# Designing a minibinder against an ArnR1-like winged helix domain

The target was an ArnR1-like winged helix-turn-helix domain-containing protein from Nitrososphaerota.

Target sequence: MKTLTDNNKQKSKPYLGIVEYLDFLLEATKKVNPTLRNVATVAKTISKYKYFETKSQLNKKLPKTMQYPTFNFILDYLQKTNMIQLNPDGSIVWIYPTNQKLKKRISQAKSL

Starting minibinder: DEAEEILFATTFFINLAIDFGQLEDAEEIGEVGYEYLEENVEDEEEKKEVLYRLSRILEKVKELIKEQ

Predicted structure:
Amino acid sequence: MKTLTDNNKQKSKPYLGIVEYLDFLLEATKKVNPTLRNVATVAKTISKYKYFETKSQLNKKLPKTMQYPTFNFILDYLQKTNMIQLNPDGSIVWIYPTNQKLKKRISQAKSL
Amino acid sequence: DEAEEILFATTFFINLAIDFGQLEDAEEIGEVGYEYLEENVEDEEEKKEVLYRLSRILEKVKELIKEQ
């Protein structure tokens, strides 16, 4: 006859994540300076995929076209602040740390 | 650990906004981060710690806004 409503099932929350946070931040800050939002967008994209072989591959994953002078400035800034590493071979790595990333790198180094 | 990561990212963007002279943006970013941590950190001790640290940062931003 009466259906039981399960009003609390949606309270089962996943773990917090940097990608989910940056997505929330971008959604909540639409009036914030576009350059600041572009930094958040690049950071979100790199944090989601963890690794890009080239800047071109990363740029193609951005939701909007970003001109290379702006894009390179942002990458340099993220590297100087230890969010990413730009390798001499052109690859880009998300290094702002989780213990899982460190553990994975240690494990992969042993298997190589 | 994840709460700490969110706090660090929020602080990073606050400092970036300050560096660009966008103090009102820095305040807005901090308030968004505060709301996110408040709603999503389940452990009460961890939540209390990260919210306190962020509130101290926000107080500094508000002081900078008053001084301009």
């Amino acid at each position: 006859m009466k259906t039981l409503t399960d009003n609390n099932k949606q309270k089962s929350k996943p773990y917090l994540g940097i990608v989910e946070y940056l997505d929330f931040l971008l959604e909540a800050t639409k009036k914030v300076n576009p350059t600041l939002r572009n930094v958040a967008t690049v950071a979100k994209t790199i944090s989601k995929y963890k690794y890009f072989e080239t800047k071109s591959q990363l740029n193609k994953k951005l939701p909007k076209t970003m001109q290379y002078p702006t894009f390179n400035f942002i990458l340099d800034y993220l590297q100087k602040t230890n969010m990413i590493q730009l390798n001499p071979d052109g690859s880009i790595v998300w290094i702002y740390p989780t213990n899982q990333k460190l553990k994975k790198r240690i494990s992969q180094a042993k298997s190589l | 650990d994840e709460a700490e990561e969110i706090l660090f990212a929020t602080t990073f963007f606050i400092n970036l906004a300050i560096d660009f002279g966008q103090l009102e943006d820095a305040e807005e970013i901090g308030e968004v981060g505060y709301e996110y941590l408040e709603e999503n950190v389940e452990d009460e001790e961890e939540k209390k710690e990260v919210l306190y640290r962020l509130s101290r940062i926000l107080e500094k931003v508000k002081e900078l806004i008053k001084e301009q």

Every structure and outcome described here comes from computation, with nothing measured in the lab.

## Polar anchors and aromatic packing

The first design changed the binder's Thr10 to Ile and Asp25 to Glu, and predicted binding was weaker. Thr10, in helix 1, had hydrogen-bonded to the target's Tyr21, whereas Ile could only rest against it. In helix 2, Glu25 stayed against the target's Val32 and Leu36 but lost Asp's hydrogen bond to the Asn33 backbone. Either loss could have outweighed the new packing elsewhere, and the starting sequence remained the current lead.

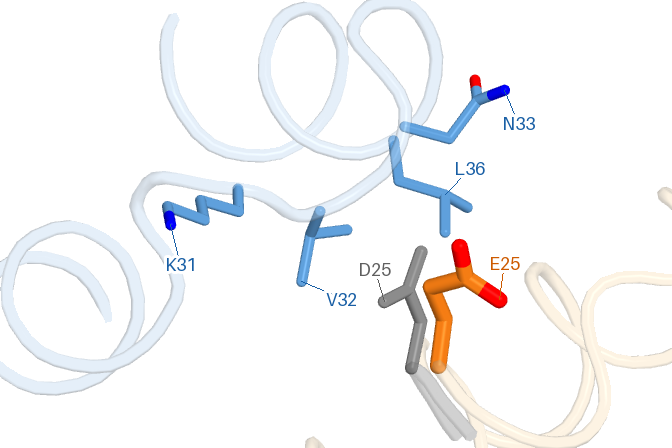
Asp25 to Glu near the target's Val32, Asn33 and Leu36, with the old side chain in gray, the new one in orange and target residues in blue. Each close-up shows one of several predicted models, with close polar atoms joined by dashes; the text counts only contacts that most of the models share.

With Ile6 changed to Ala, the modelled interface deteriorated sharply. Ile6 had packed against the target's Ile18 and Tyr21. Ala kept Tyr21 and made a backbone hydrogen bond to Tyr15, but lost Ile18, and the binder shifted. The larger hydrophobic side chain probably helped seat helix 1.

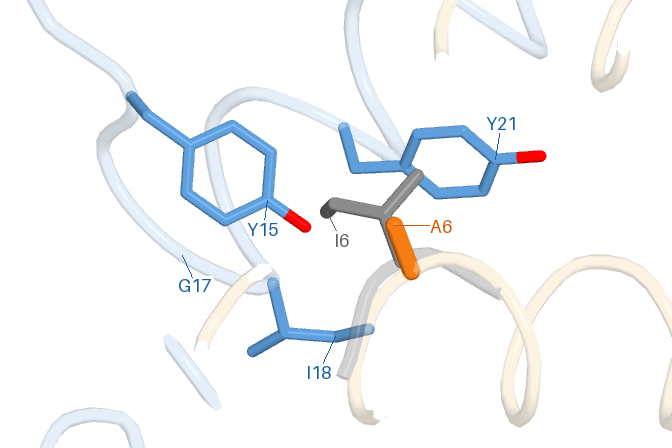
Ile6 to Ala beside the target's Tyr15, Ile18 and Tyr21.

Changing Tyr36 to Phe was expected to make a stronger binder. This helix 2 ring still lay against the target's Leu16, Tyr21 and Phe24, and now reached Glu20 too. Nearby, the binder's Ile29 and Glu35 picked up the target's Leu25 and Phe24, respectively. Shedding the hydroxyl may have let the ring settle into its largely hydrophobic surroundings. This became the current lead.

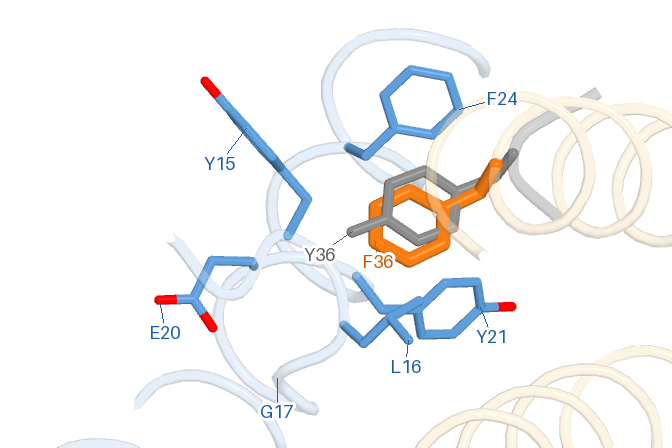
Tyr36 to Phe among the target's Leu16, Glu20, Tyr21 and Phe24.

## Along helix 2

Asp25 to Asn was computed to be highly unfavorable. Asn preserved both the packing on the target's Val32 and Leu36 and the hydrogen bond to the Asn33 backbone, so these contacts did not explain the drop. The negative charge may have mattered.

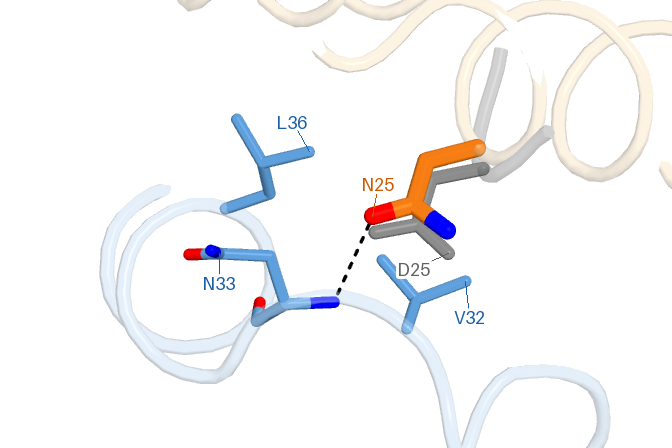
Asp25 to Asn beside the target's Val32, Asn33 and Leu36.

For Asp25 to Met, predicted binding was much weaker, and the binder could not be placed reliably. Met offered neither a charge nor a good substitute for the hydrogen bond to the target's Asn33. Together, the variants suggested a preference for a short, acidic side chain.

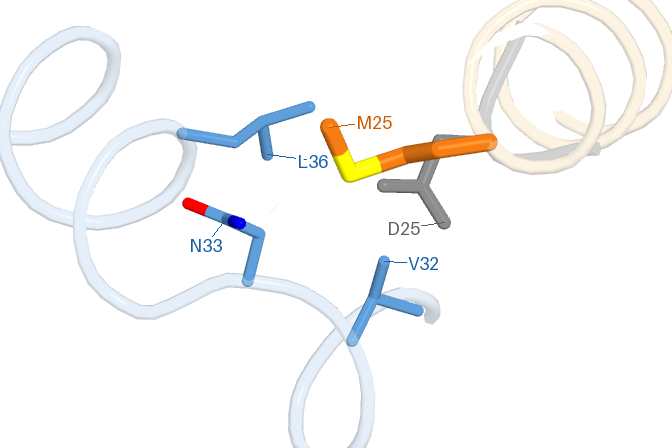
Asp25 to Met with the target's Val32, Asn33 and Leu36.

Returning Phe36 to Tyr while changing Asn40 to Ser was expected to hurt. Tyr hydrogen-bonded to the backbone of the target's Tyr15 but gave up Leu16 and Glu20, while Ser40 touched Leu16 as Asn had. The result fit the earlier preference for Phe, though Ser may have contributed.

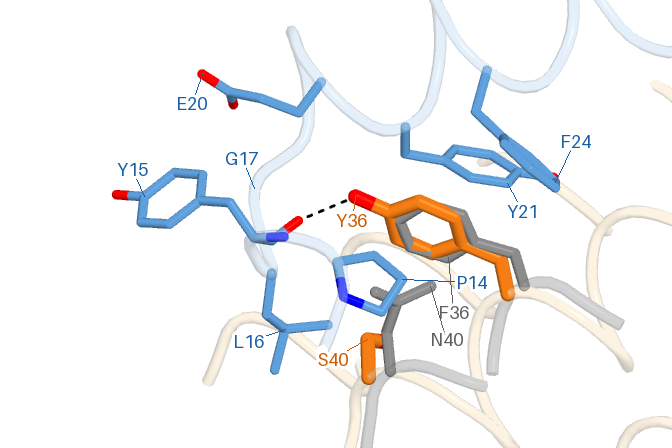
Phe36 to Tyr and Asn40 to Ser near the target's Tyr15, Leu16, Glu20, Tyr21 and Phe24.

The next design combined Val32 to Tyr with Glu35 to Val and was expected to be a far weaker binder. The binder's Val32 had nestled against the target's Phe24, Leu25 and Ala28, with Glu35 also on Phe24. No dependable binding mode remained. Tyr may have been too bulky, but the two changes could not be separated.

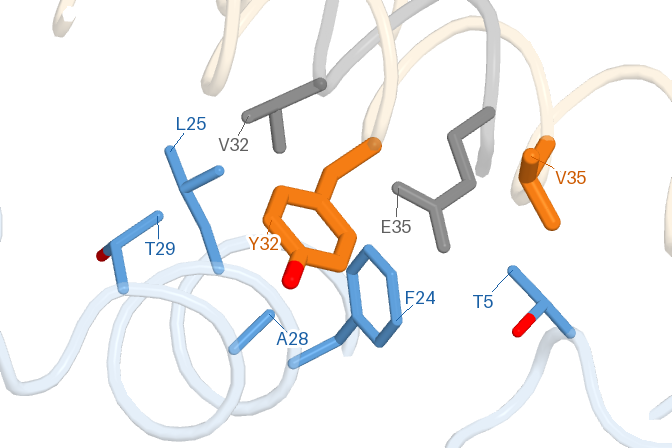
Val32 to Tyr and Glu35 to Val near the target's Phe24, Leu25 and Ala28.

## The binding face of helix 1

Ala17 to Arg, together with Phe20 to Tyr, made the modelled interface deteriorate severely. Ala17 had only grazed the target's Leu36, while Phe20 packed on Thr35, Leu36 and Phe73. The new complex was too uncertain to interpret, though a long charged side chain or an added hydroxyl could each have disturbed this patch.

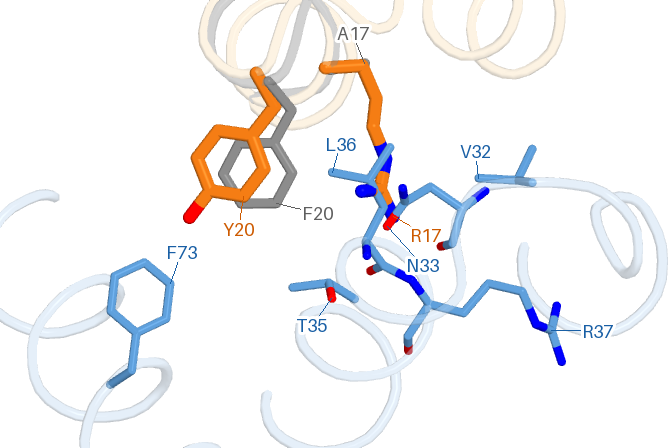
Ala17 to Arg and Phe20 to Tyr, laid onto the earlier design's pose, near the target's Thr35, Leu36 and Phe73.

Phe12 to Lys, paired with Ala17 to Gly, was computed to be favorable. Phe12 had packed on the target's Val39, Tyr77, Leu78, Thr81 and Met83. Lys12 lay along Met83 and Tyr96, hydrogen-bonded to the Thr81 backbone, and used its own backbone to bond to Tyr77. Gly17, like Ala, only brushed Leu36. Lysine's greasy stem and polar tip may have suited this mixed surface, but neither change was tested alone. Both were carried into the current lead.

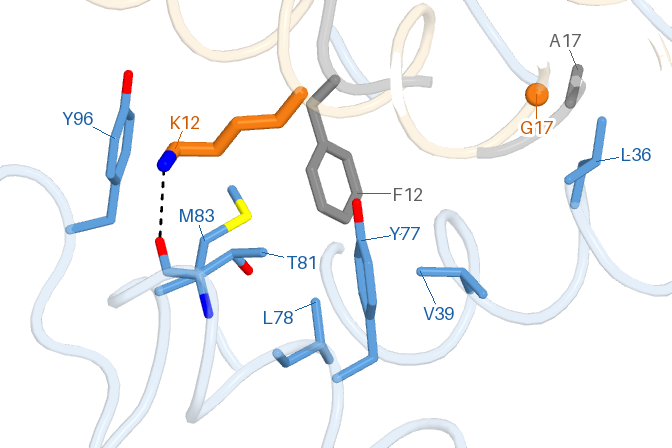
Phe12 to Lys and Ala17 to Gly with the target's Leu36, Tyr77, Thr81, Met83 and Tyr96.

Predicted binding was weaker after changing Ala9 to Phe and Glu39 to Val. Ala9 had sat against the target's Tyr21 and Tyr96, with a backbone hydrogen bond to the latter. Phe instead reached Ile18, Met83 and Trp94, and the binder's Lys12 lost hold of Thr81 and Tyr96. The ring may have crowded its neighbors, although Val39, which gave up a faint contact with the target's Phe24, could have shared the blame.

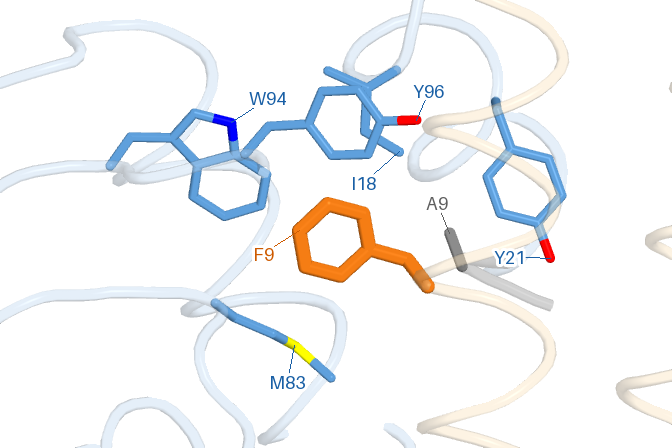
Ala9 to Phe among the target's Ile18, Tyr21, Met83, Trp94 and Tyr96.

The binder's Leu16 to Arg change was expected to hurt badly. Leu had fitted against the target's Leu36, Val39 and Tyr77. Arg kept Leu36 and Tyr77 but traded Val39 for Phe73, probably bringing a poorly compensated charge into a hydrophobic site.

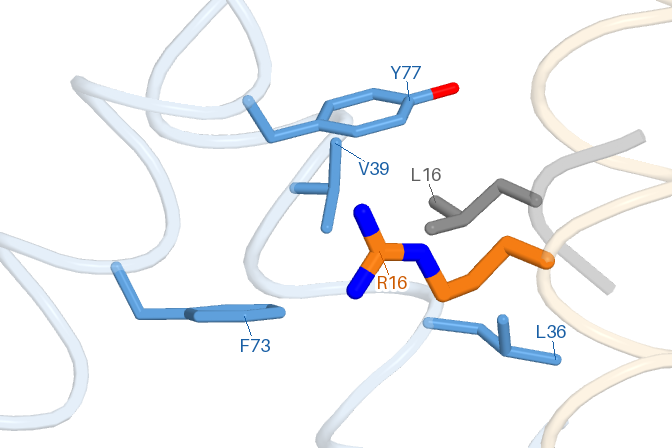
Leu16 to Arg beside the target's Leu36, Val39, Phe73 and Tyr77.

## Around the target's Tyr21 and Tyr96

Glu2 to Pro left predicted binding essentially unchanged. A glancing contact with the target's Tyr15 gave way to packing on its Leu16. Proline is often tolerated at the start of a helix, which may explain the indifference. The current lead kept Glu.

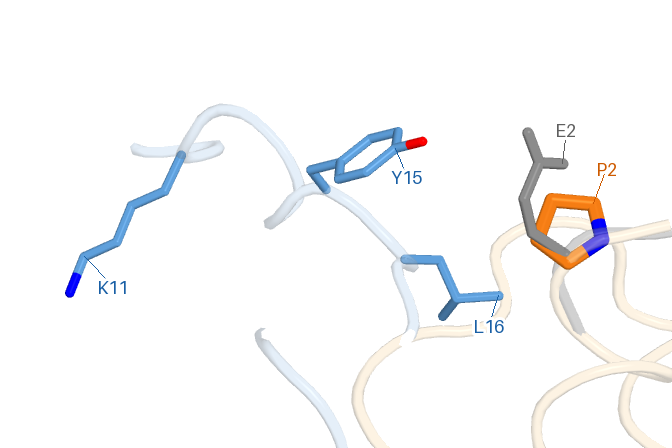
Glu2 to Pro near the target's Tyr15 and Leu16.

Combining Glu28 to Tyr with Phe36 to Lys was computed to be strongly unfavorable, and no reliable placement emerged. Glu28 had touched the target's Val32, and Phe36 had covered Glu20, Tyr21 and Phe24. Losing that aromatic packing was a plausible cause, though Tyr28 could not be ruled out.

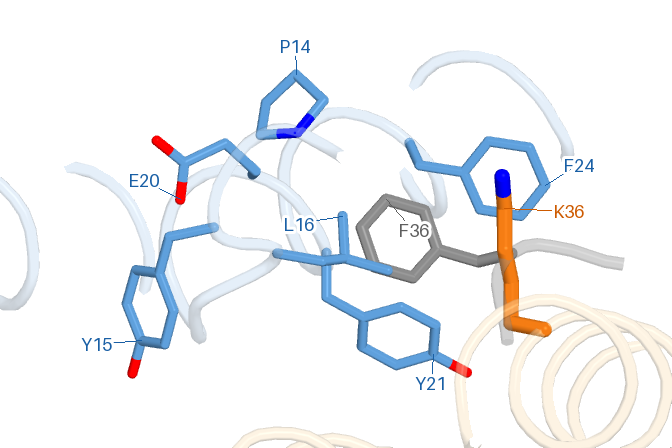
Phe36 to Lys with the target's Glu20, Tyr21 and Phe24.

Glu5 to Gln was computed to be about neutral. Gln kept the backbone hydrogen bond to the target's Tyr96 and the packing on Pro97, and added a side-chain hydrogen bond and packing with Tyr96. The extra contacts brought no clear benefit, so Glu stayed.

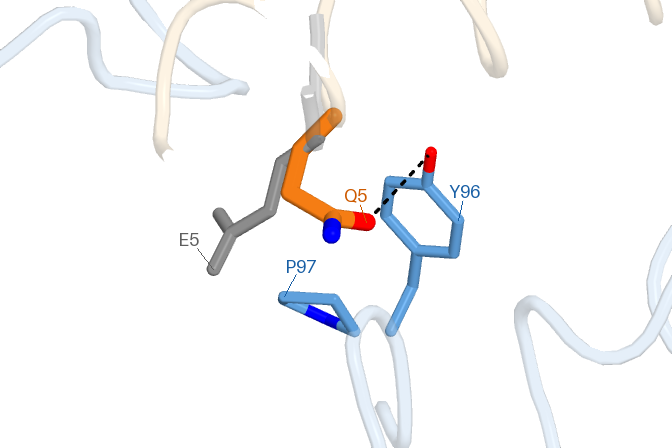
Glu5 to Gln beside the target's Tyr96 and Pro97.

With Ala9 changed to Lys, the design was expected to be a much weaker binder. Ala's close fit against the target's Tyr21 and Tyr96 gave way to an unresolved binding mode. As with Phe, there may have been too little room for a large side chain.

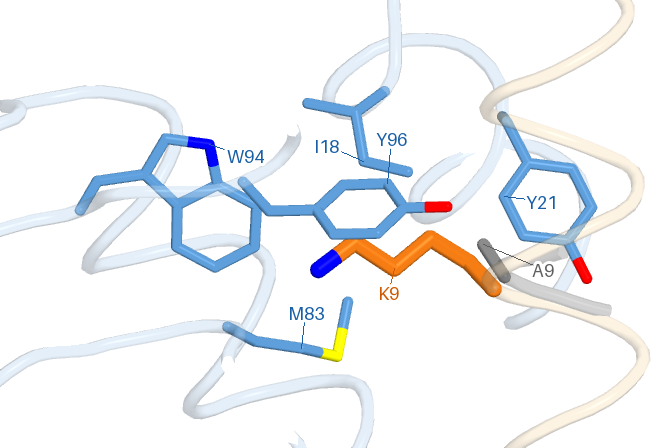
Ala9 to Lys, laid onto the earlier design's pose, near the target's Ile18, Tyr21, Trp94 and Tyr96.

## The center and edge of the interface

The modelled interface deteriorated greatly with Phe13 to Val. Phe had reached the target's Leu22, Leu25, Val39 and Ala40, while Val met only Leu36. The binder's Glu5 and Ala9 also lost their backbone hydrogen bonds to Tyr96. Val was probably too short to anchor helix 1 in this hydrophobic pocket.

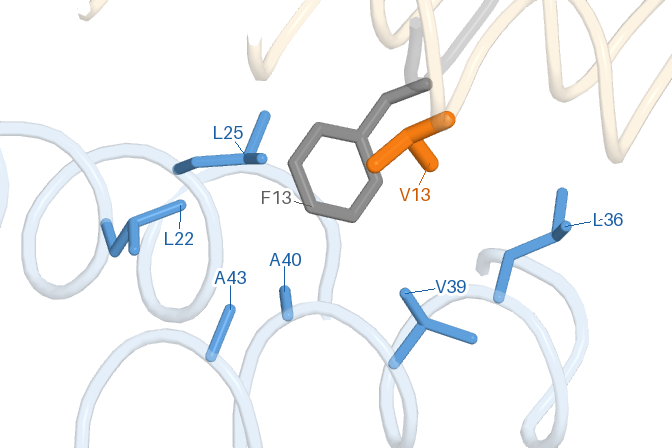
Phe13 to Val among the target's Leu22, Leu25, Leu36, Val39 and Ala40.

Val41 to Ile, in a binder loop, was expected to make little difference. Val had no consistent contact with the target, and Ile merely skimmed its Leu16. The change was not kept.

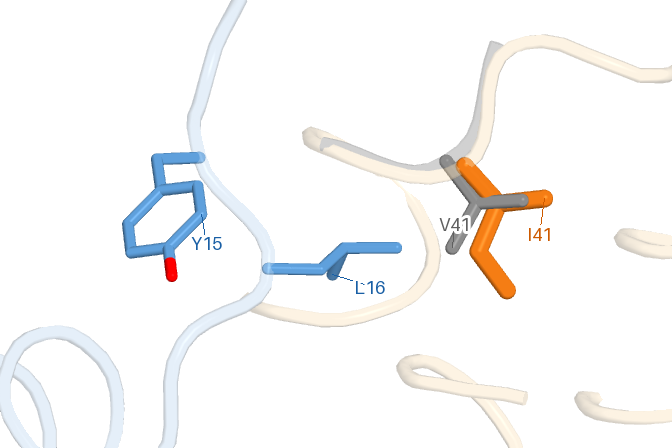
Val41 to Ile near the target's Tyr15 and Leu16.

Gly17 to Val gave far weaker predicted binding, with no trustworthy arrangement of the complex. Gly had only just touched the target's Leu36. Since Ala and Gly were both accommodated, while the Val and Arg designs fared poorly, space here was probably tight.

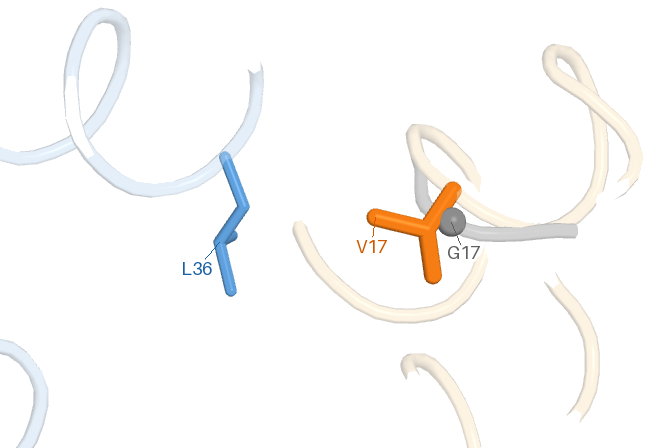
Gly17 to Val beside the target's Leu36.

## What this target wants

The best design carried Tyr36 to Phe, Phe12 to Lys and Ala17 to Gly. Its interface was modelled with confidence, and its predicted binding was much stronger than that of the starting sequence.

Final sequence: DEAEEILFATTKFINLGIDFGQLEDAEEIGEVGYEFLEENVEDEEEKKEVLYRLSRILEKVKELIKEQ

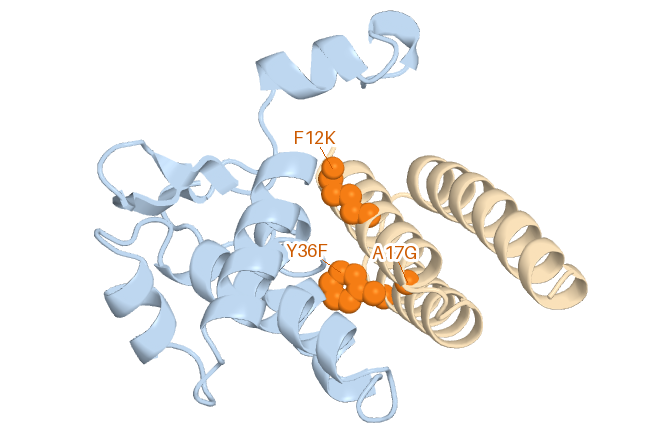
The final complex, with the target in pale blue, the binder in pale orange and side chains that differ from the start as orange spheres.

The predictions favored a hydrophobic face on helix 1: Ile6 against the target's Ile18 and Tyr21, a large ring at Phe13 reaching Leu22, Leu25, Val39 and Ala40, and the binder's Leu16 against Leu36, Val39 and Tyr77. On helix 2, they preferred Phe to Tyr at position 36, beside the target's Tyr21 and Phe24. The binder's Phe20 and Val32 extended this packing, though they were changed only in pairs.

Among polar contacts, the models favored Asp25 at the target's Asn33 backbone, where even Asn was no substitute. They also retained Thr10 bonded to the target's Tyr21 and Lys12 bonded to its Thr81 backbone, with support only from paired changes. Binder positions 2, 5 and 41 tolerated the alternatives tried.

Above all, the predictions favored keeping binder positions 9 and 17 small, and argued against shrinking Ile6 or Phe13, putting a positive charge at position 16, or replacing Asp25.